The target is a putative pre-16S rRNA nuclease from Pseudomonadota.

Target sequence: MSGPRLLLGFDYGTRQIGVAVGQAITGQARELCVLKAQNGVPDWSRVEQLVKEWRPDAMVVGLPLNMDGTPSEMSERAERFARRLHGRFGLPVHTHDERLTTFEAKGYRLAQGQRDGYRRRPVDALAAALLLEGWLAERPAG

Starting minibinder sequence: SRARREEDDRFARETSQRLLDIARASGNPELVREARRRLDEAARIGDAGARDRVIFGVARDLSEAIDAQ

This is the structural model for those sequences.
């Protein structure tokens, strides 16, 4: 019961950022869109529109760590992006180790998206939904 | 596409069923009636995005109501 009720999730990249929305009470997430980014900077007005539309209580950003758990250049950029989200919106922003999303589950859903209409299921938005569901599944109940 | 629409419809049905199960588990029959009413209305919405927004609104309101008990 405690903790955030509705969250946005982000699959960060320097050229594209996948976005999903999730709900804690069901543990489910839904891909929303892919934002274009220039050198890791999205159109912040579009992010603001998503925040206004969905009114999340918190956010989650995926961390693409190296397989041995050490920071990668991209994970450091993702952490910086998380700090910018917090600074702009004043919401709690969590990070989620993308290695904790099982490769089988992630691969299965991405492959289904590609088979079901490649241009109609953006891979980055699906990845955001998967990482958000992973974060929700690891949280203590309540 | 047809595949995307079928997937969107399945998500809406599964999430709605979970919300109804959660409302029933709360022990408050008014939460069940209100959730069912709003989810039935959502099921009539053709646009998947607009439908999902209603469903997520039900989820938020249900979560708040359960916390207040």
């Amino acid at each position: 019961m405690s903790g955030p009720r509705l969250l946005l999730g982000f699959d960060y990249g320097t050229r594209q950022i996948g976005v999903a929305v999730g709900q804690a009470i069901t543990g489910q997430a839904r891909e929303l869109c892919v934002l274009k980014a220039q050198n890791g900077v999205p159109d912040w007005s579009r992010v603001e529109q998503l925040v206004k539309e969905w009114r999340p209580d918190a956010m989650v950003v995926g961390l693409p760590l190296n397989m041995d758990g050490t920071p990668s250049e991209m994970s450091e950029r993702a952490e910086r992006f998380a700090r910018r989200l917090h600074g702009r919106f004043g919401l709690p922003v969590h990070t989620h180790d993308e290695r904790l999303t099982t490769f089988e589950a992630k691969g299965y859903r991405l492959a289904q998206g590609q088979r079901d209409g490649y241009r109609r299921r953006p891979v980055d938005a699906l990845a955001a939904a998967l990482l958000l569901e992973g974060w929700l599944a690891e949280r203590p109940a309540g | 596409s047809r595949a995307r629409r079928e997937e969107d419809d399945r998500f809406a049905r599964e999430t709605s069923q979970r919300l109804l199960d959660i409302a029933r588990a709360s022990g408050n029959p008014e939460l069940v009636r209100e959730a069912r009413r709003r989810l039935d209305e959502a099921a009539r919405i053709g646009d998947a995005g607009a439908r999902d927004r209603v469903i997520f609104g039900v989820a938020r309101d249900l979560s708040e109501a359960i916390d207040a008990q």

Nothing here has been measured: the structures and the effects on binding are all computed predictions.

## Mutant 1: F56Y/R60M

In the starting design, our baseline, binder F56 on helix 3 lies against target L6, V21, G22, Q23 and W54. One turn along, R60 rests on target L6 and R55, hydrogen-bonds to the R55 backbone and pairs with D57. The F56Y/R60M mutant is predicted to be much the weaker binder. It cannot be placed reliably on the target, so no contacts tell us whether the added hydroxyl or the lost guanidinium matters more.

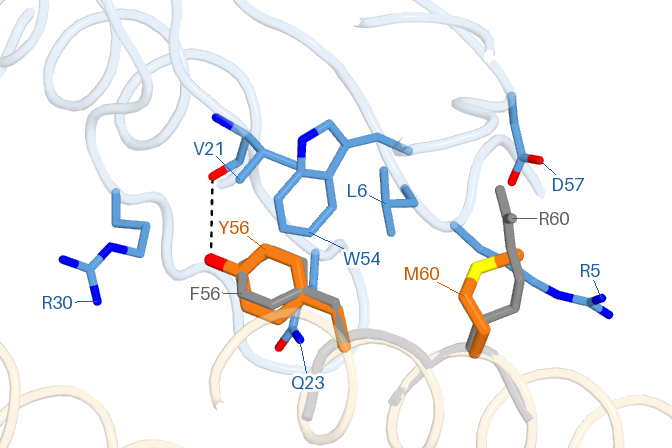
F56Y/R60M near target L6, V21, W54 and D57, with old side chains gray, new ones orange and target residues blue. Dashes in these pictures mark polar contacts in a single prediction; the text follows the consensus of the predictions, so the two can differ.

## Mutant 2: S1D/R60F

Binder S1, at the N terminus, only grazes target D116, while R60 engages target L6, R55 and D57. With S1D/R60F present, the binder's hold is expected to loosen. D1 finds no lasting partner, and F60 leans on target R5 instead. A phenyl ring can supply neither arginine's hydrogen bond nor its salt bridge, which probably accounts for the loss.

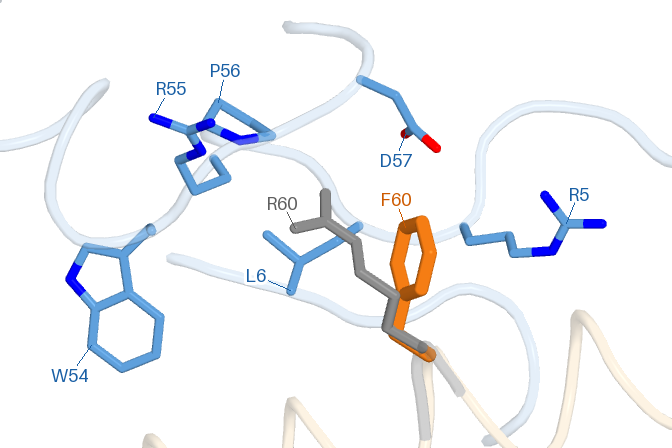
R60F among target R5, L6, R55 and D57.

## Mutant 3: D52E/L62V

On binder helix 3, D52 forms a salt bridge with target R30, and L62 covers target I25. D52E/L62V makes predicted binding about the same, and the baseline stays. E52 keeps the salt bridge and also lies along R30, whereas the shorter V62 hardly reaches I25. A small gain may be cancelling a small loss, or neither may matter much.

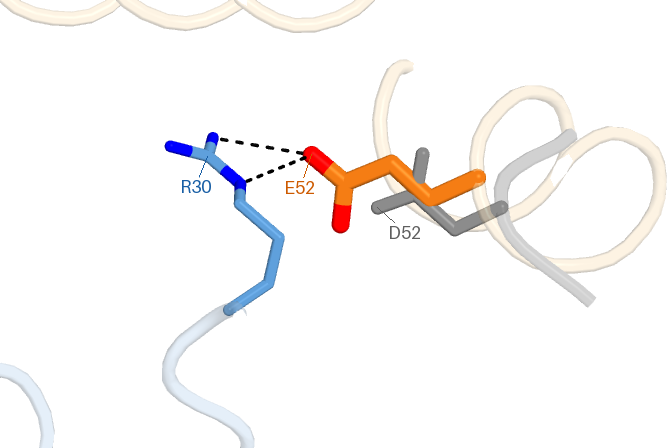
D52E beside target R30.

## Mutant 4: R60F/S63N

Here the replacement of binder R60, partner to target L6, R55 and D57, comes with one at S63, which touches and hydrogen-bonds to target R5. Built from the baseline, R60F/S63N is modelled as a far weaker binder. Its placement is too uncertain to read. Since R60F costs less alongside S1D, I suspect that exchanging the compact serine for an amide adds to the damage.

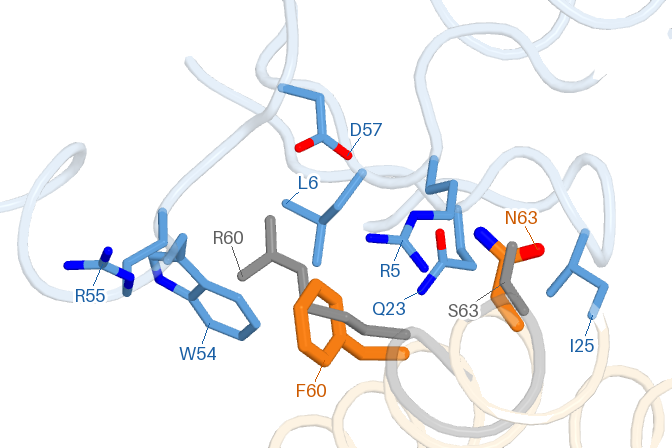
R60F/S63N with target R5, L6, R55 and D57.

## Mutant 5: S1F/T15V

Binder S1 brushes target D116, and T15 on helix 1 hydrogen-bonds to target Q28. Provided S1F/T15V is present, the predicted grip slackens. F1 makes no persistent contact, and V15 still sits against Q28. Valine has nearly the shape of threonine but lacks its hydroxyl, so a poorer match to the glutamine's polar amide is a plausible cause.

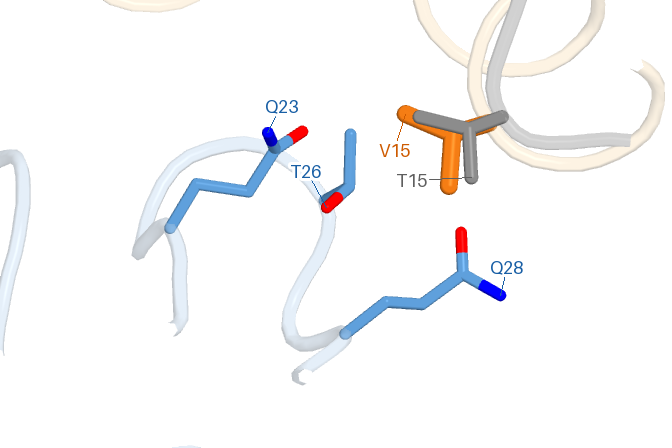
T15V near target Q23, T26 and Q28.

## Mutant 6: F56Y/R60N

Binder F56 occupies the patch around target V21 and W54, with R60 reaching target R55 and D57 beside it. F56Y/R60N makes computed binding much weaker. No dependable arrangement of the complex emerges, so the contacts offer no explanation. Beside Y56, a short polar residue at position 60 seems to serve no better than methionine.

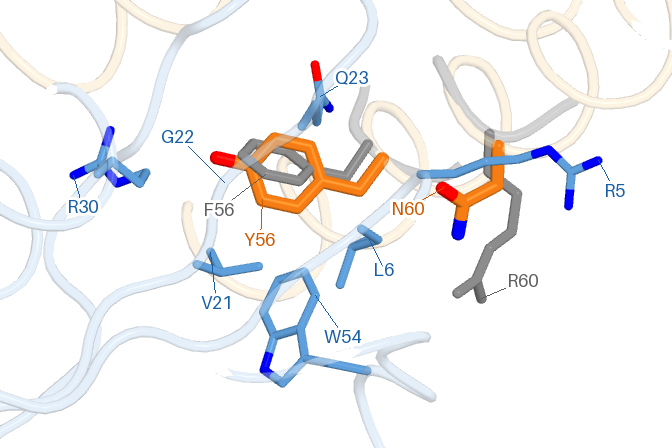
F56Y/R60N with target L6, V21, Q23 and W54.

## Mutant 7: F56Y/R60V

The same binder positions change, F56 against target V21 and W54 and R60 against target L6, R55 and D57. The F56Y/R60V mutant is predicted to bind far more weakly than the baseline. Y56 keeps most of the ring's neighbours, though not target G22, and V60 touches target R5 and L6. The arginine's polar bonds are gone, a likely cost given that each R60 replacement so far accompanies a decline, although tyrosine may share the blame.

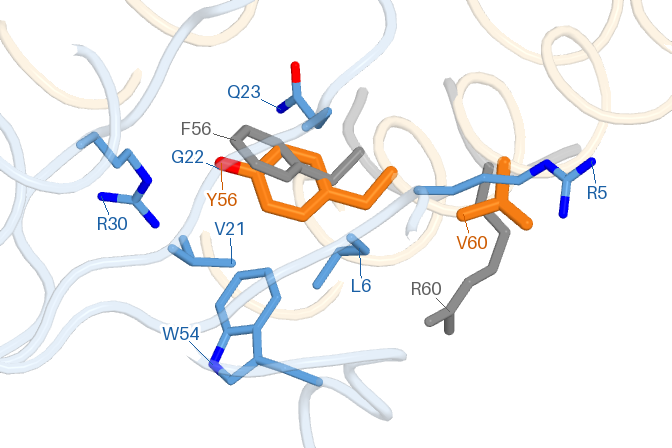
F56Y/R60V among target R5, L6, V21, G22 and W54.

## Mutant 8: R18Q/G46K

Binder R18 on helix 1 lies over target T26 and Q28 and hydrogen-bonds to the T26 backbone. G46, in a binder loop, has no regular target partner. With R18Q/G46K, the hold is predicted to tighten, and both replacements enter the baseline.

Q18 retains only the contact with T26, K46 does not engage the target, and binder T15 loses its hydrogen bond to target Q28. These contacts do not explain the gain, but they do suggest that the T15 bond is dispensable here.

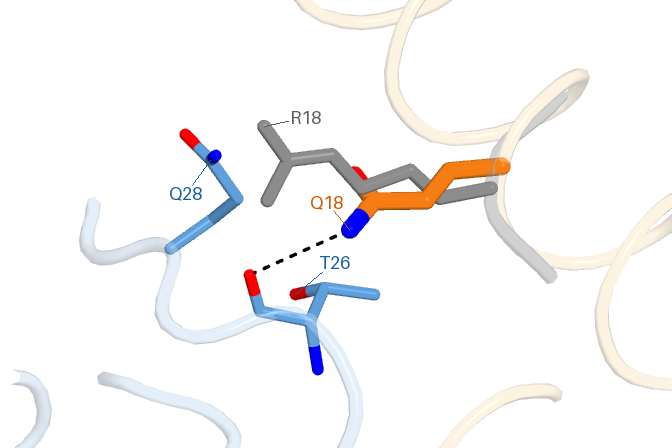
R18Q beside target T26 and Q28.

## Mutant 9: D52E/F56M

In the new baseline, binder D52 pairs with target R30, and F56 nestles among target V21, Q23, R30 and W54. D52E/F56M makes predicted binding much weaker. E52 touches R30 and W54 without a salt bridge, while M56 meets target L6, Q23 and W54 but leaves V21 and R30. D52E appears tolerated in mutant 3, so suspicion falls on trading a flat, rigid ring for a flexible chain.

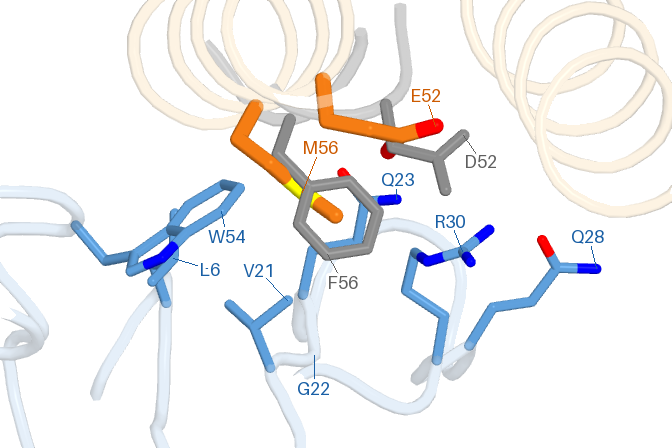
D52E/F56M with target L6, V21, R30 and W54.

## Mutant 10: R4E/A59K

Binder R4, early in helix 1, pairs with target E31 while sitting near the like-charged target R121. A59 on helix 3 rests against target Q23. The R4E/A59K mutant is computed to be by far the weaker binder. Without a trustworthy complex I can only speculate: E4 could repel E31, and lysine may be too long for the space alanine fills.

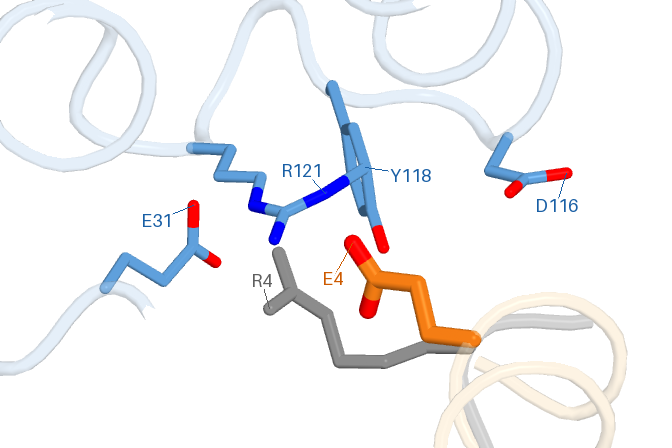
R4E, laid onto the baseline's pose, near target E31, D116 and R121.

## Mutant 11: F11Q/F56W

Binder F11 on helix 1 covers target Q28 and R30, and F56 contacts target V21, Q23, R30 and W54. Once F11Q/F56W is in place, the modelled hold loosens greatly. Q11 hydrogen-bonds to R30, and W56 extends to target G22 and A29. However, binder A59 comes away from target Q23, R60 from target L6 and E7 from target R121. The larger indole may lever helix 3 outward, though losing the F11 ring could also contribute.

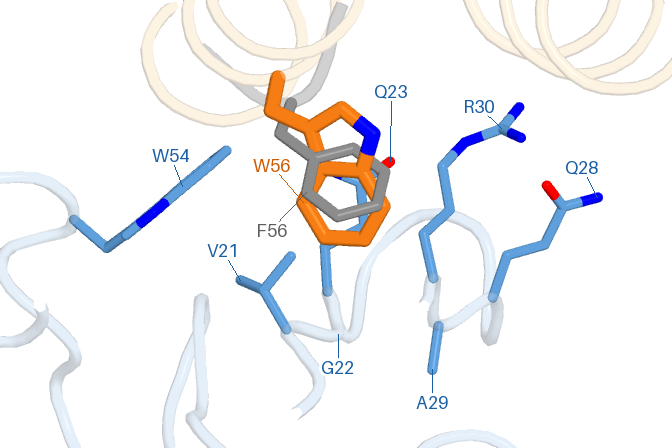
F56W among target V21, G22, A29, R30 and W54.

## Mutant 12: F11L/F56Y

Both binder phenylalanines touch target R30, with F11 also on target Q28 and F56 on target V21, Q23 and W54. F11L/F56Y makes binding weaker in the prediction. L11 stays on R30 with a backbone hydrogen bond, and Y56 hydrogen-bonds to the V21 backbone, but binder D8 loses its salt bridge to R30. Tyrosine can apparently be accommodated, yet the new bonds may not repay the cost of burying a hydroxyl and disturbing the surroundings of R30.

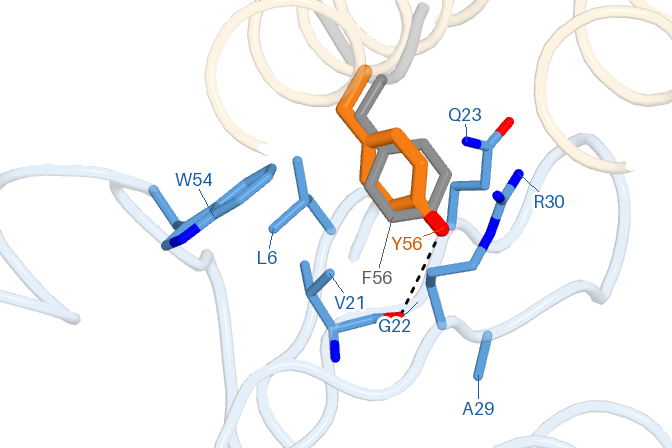
F56Y near target L6, V21, G22, Q23 and W54.

## Mutant 13: A3S/D8Q

On binder helix 1, A3 just reaches target D116, and D8 forms a salt bridge with target R30. Relative to the baseline, A3S/D8Q is expected to be the weaker binder. S3 meets target R119 and a few contacts appear elsewhere, but Q8 only skims R30. Giving up a charge pair for a neutral amide is the likeliest reason.

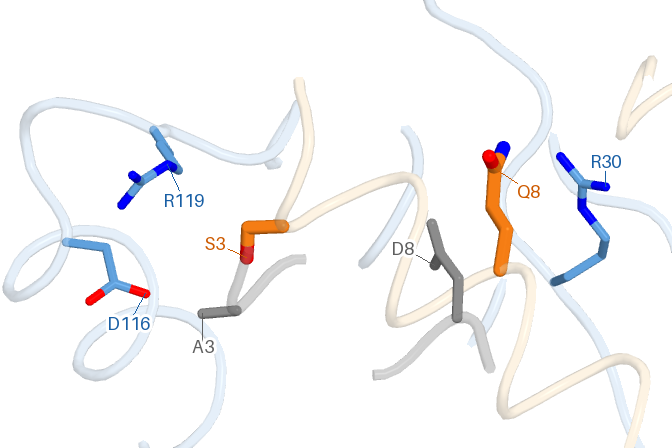
A3S/D8Q with target R30, D116 and R119.

## Mutant 14: L19I/D67E

Binder L19 on helix 1 lies against target T26, and D67, near the end of helix 3, pairs with target R5. Given L19I/D67E, the binder is predicted to hold less tightly. E67 keeps the salt bridge and adds a hydrogen bond to target S2, while I19 almost loses T26. Binder E7 and A59 also part from target R121 and Q23, respectively, so these conservative replacements may shift how the helices sit.

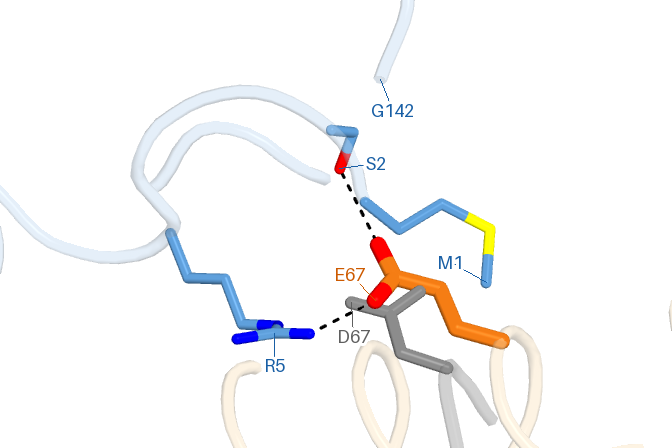
D67E beside target M1, S2 and R5.

## Mutant 15: S1E/E7R

Binder S1 has only a glancing contact with target D116, whereas E7 on helix 1 pairs with target R121. S1E/E7R weakens the computed binding. E1 has no stable partner. R7 pairs with target E31, but binder R4 loses that same partner, and the new positive charge sits near target R30. The charge reversal seems to trade favourable pairing for repulsion.

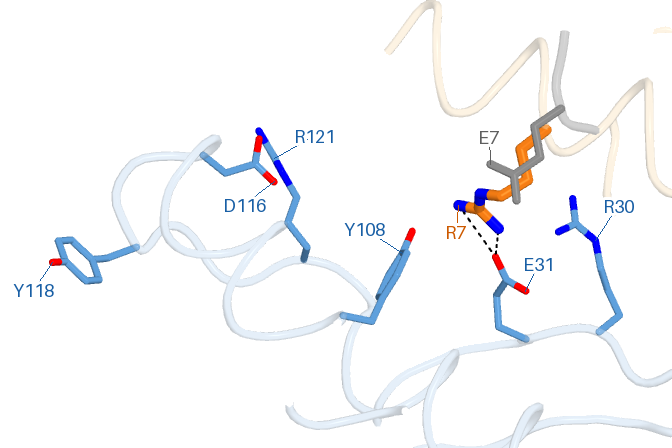
E7R among target R30, E31, D116 and R121.

## Mutant 16: I22V/G49R

Binder I22 on helix 1 touches target I25, and G49, early in helix 3, makes no consistent target contact. The I22V/G49R mutant is predicted to be much the stronger binder, and it becomes the baseline.

V22 still meets I25, and R49 forms a new salt bridge with target E53. That pair probably drives the gain, and replacing glycine may also steady the helix, though neither replacement is tested alone. Binder T15 regains its bond to target Q28, while R60 gives up target D57, so that salt bridge appears optional.

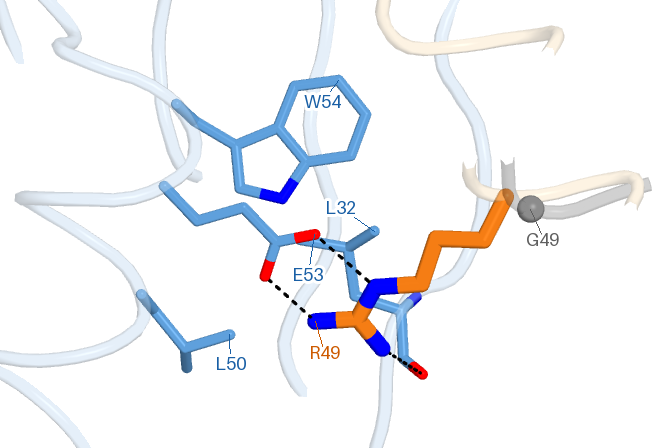
G49R near target L32, L50, E53 and W54.

## Mutant 17: R49F/F56P

Binder R49 now pairs with target E53, and F56 lies among target V21, G22, Q23, R30 and W54. With R49F/F56P present, the expected hold loosens sharply. F49 touches target L32 in place of the salt bridge, and the proline reaches only V21 and W54. Proline also lacks the amide hydrogen a helix needs, so distortion may compound the lost charge and packing.

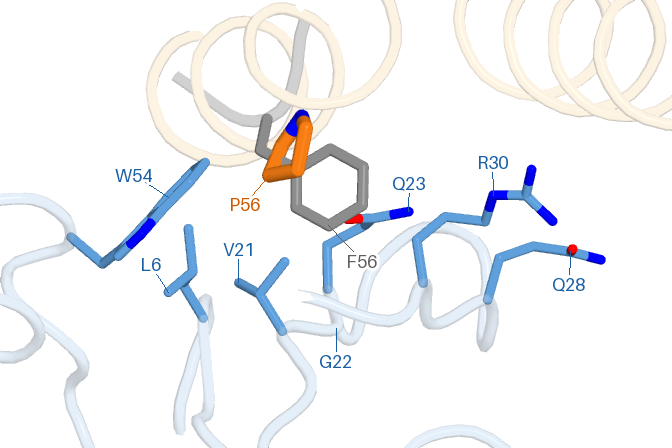
F56P with target V21, G22, Q23, R30 and W54.

## Mutant 18: R49A/L62F

On binder helix 3, R49 bridges to target E53 and L62 rests on target I25. R49A/L62F makes modelled binding far weaker. A49 falls short of the target. F62 stays on I25, but its neighbour S63 loses the hydrogen bond to target R5. This fits an important role for the R49 salt bridge, although the bulkier ring may do harm of its own.

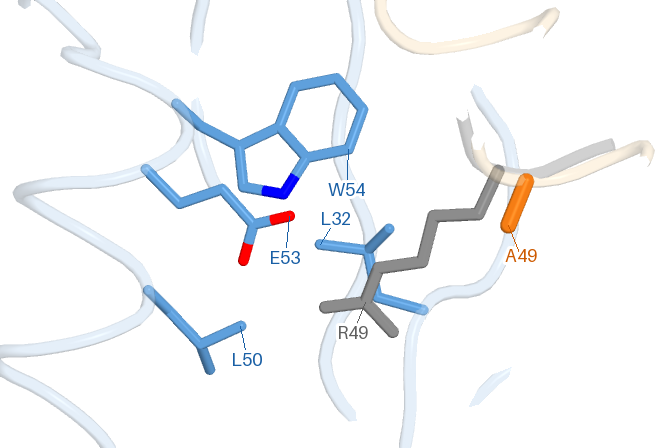
R49A near target L32, E53 and W54.

## Mutant 19: V22A/F56L

Binder V22 contacts target I25, and F56 spans target V21, G22, Q23, R30 and W54. Built from the baseline, V22A/F56L is the weaker binder by prediction. A22 still touches I25, while L56 keeps only V21 and W54. Leucine is suitably hydrophobic but probably lacks the breadth to cover this patch.

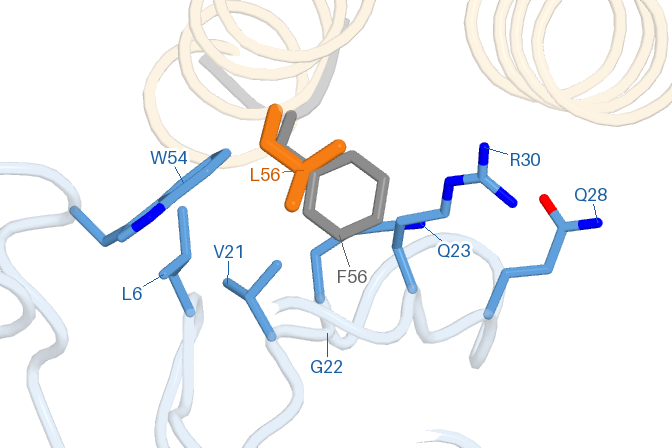
F56L among target V21, G22, Q23, R30 and W54.

## What the target wants

The best design carries R18Q/I22V/G46K/G49R and is predicted, in a confidently modelled complex, to bind far more strongly than the start.

Final sequence: SRARREEDDRFARETSQQLLDVARASGNPELVREARRRLDEAARIKDARARDRVIFGVARDLSEAIDAQ

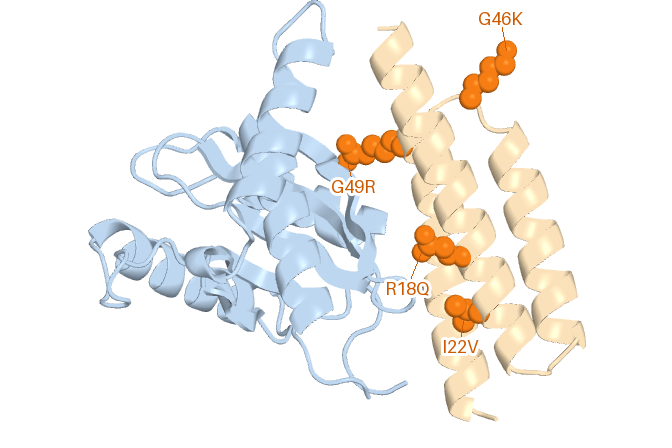
The whole final complex, with the target pale blue, the binder pale orange and side chains that differ from the start as orange spheres.

The predictions favor an interface centred on binder helix 3, with phenylalanine at 56 spread across target V21 to Q23, R30 and W54. Every mutant changing that residue fares worse, though each carries a second replacement. They also favor arginine at 60, which combines packing with hydrogen bonds to the target backbone, and arginine at 49, which joins binder R53 in pairing with target E53.

Target R30 is best met by acidic side chains at binder 8 and 52, with F11 alongside, and target R5 by binder S63 and D67. Modest aliphatic residues at binder 19, 22 and 62 suit the target's I25 and T26 loop, and threonine at 15 suits target Q28.

The predictions argue against changing the size or polarity of the ring at binder 56, removing the charge at 8, 49 or 60, reversing it at 4 or 7, and adding bulk at 59, 62 or 63. Because the replacements come in pairs, each of these preferences remains an inference.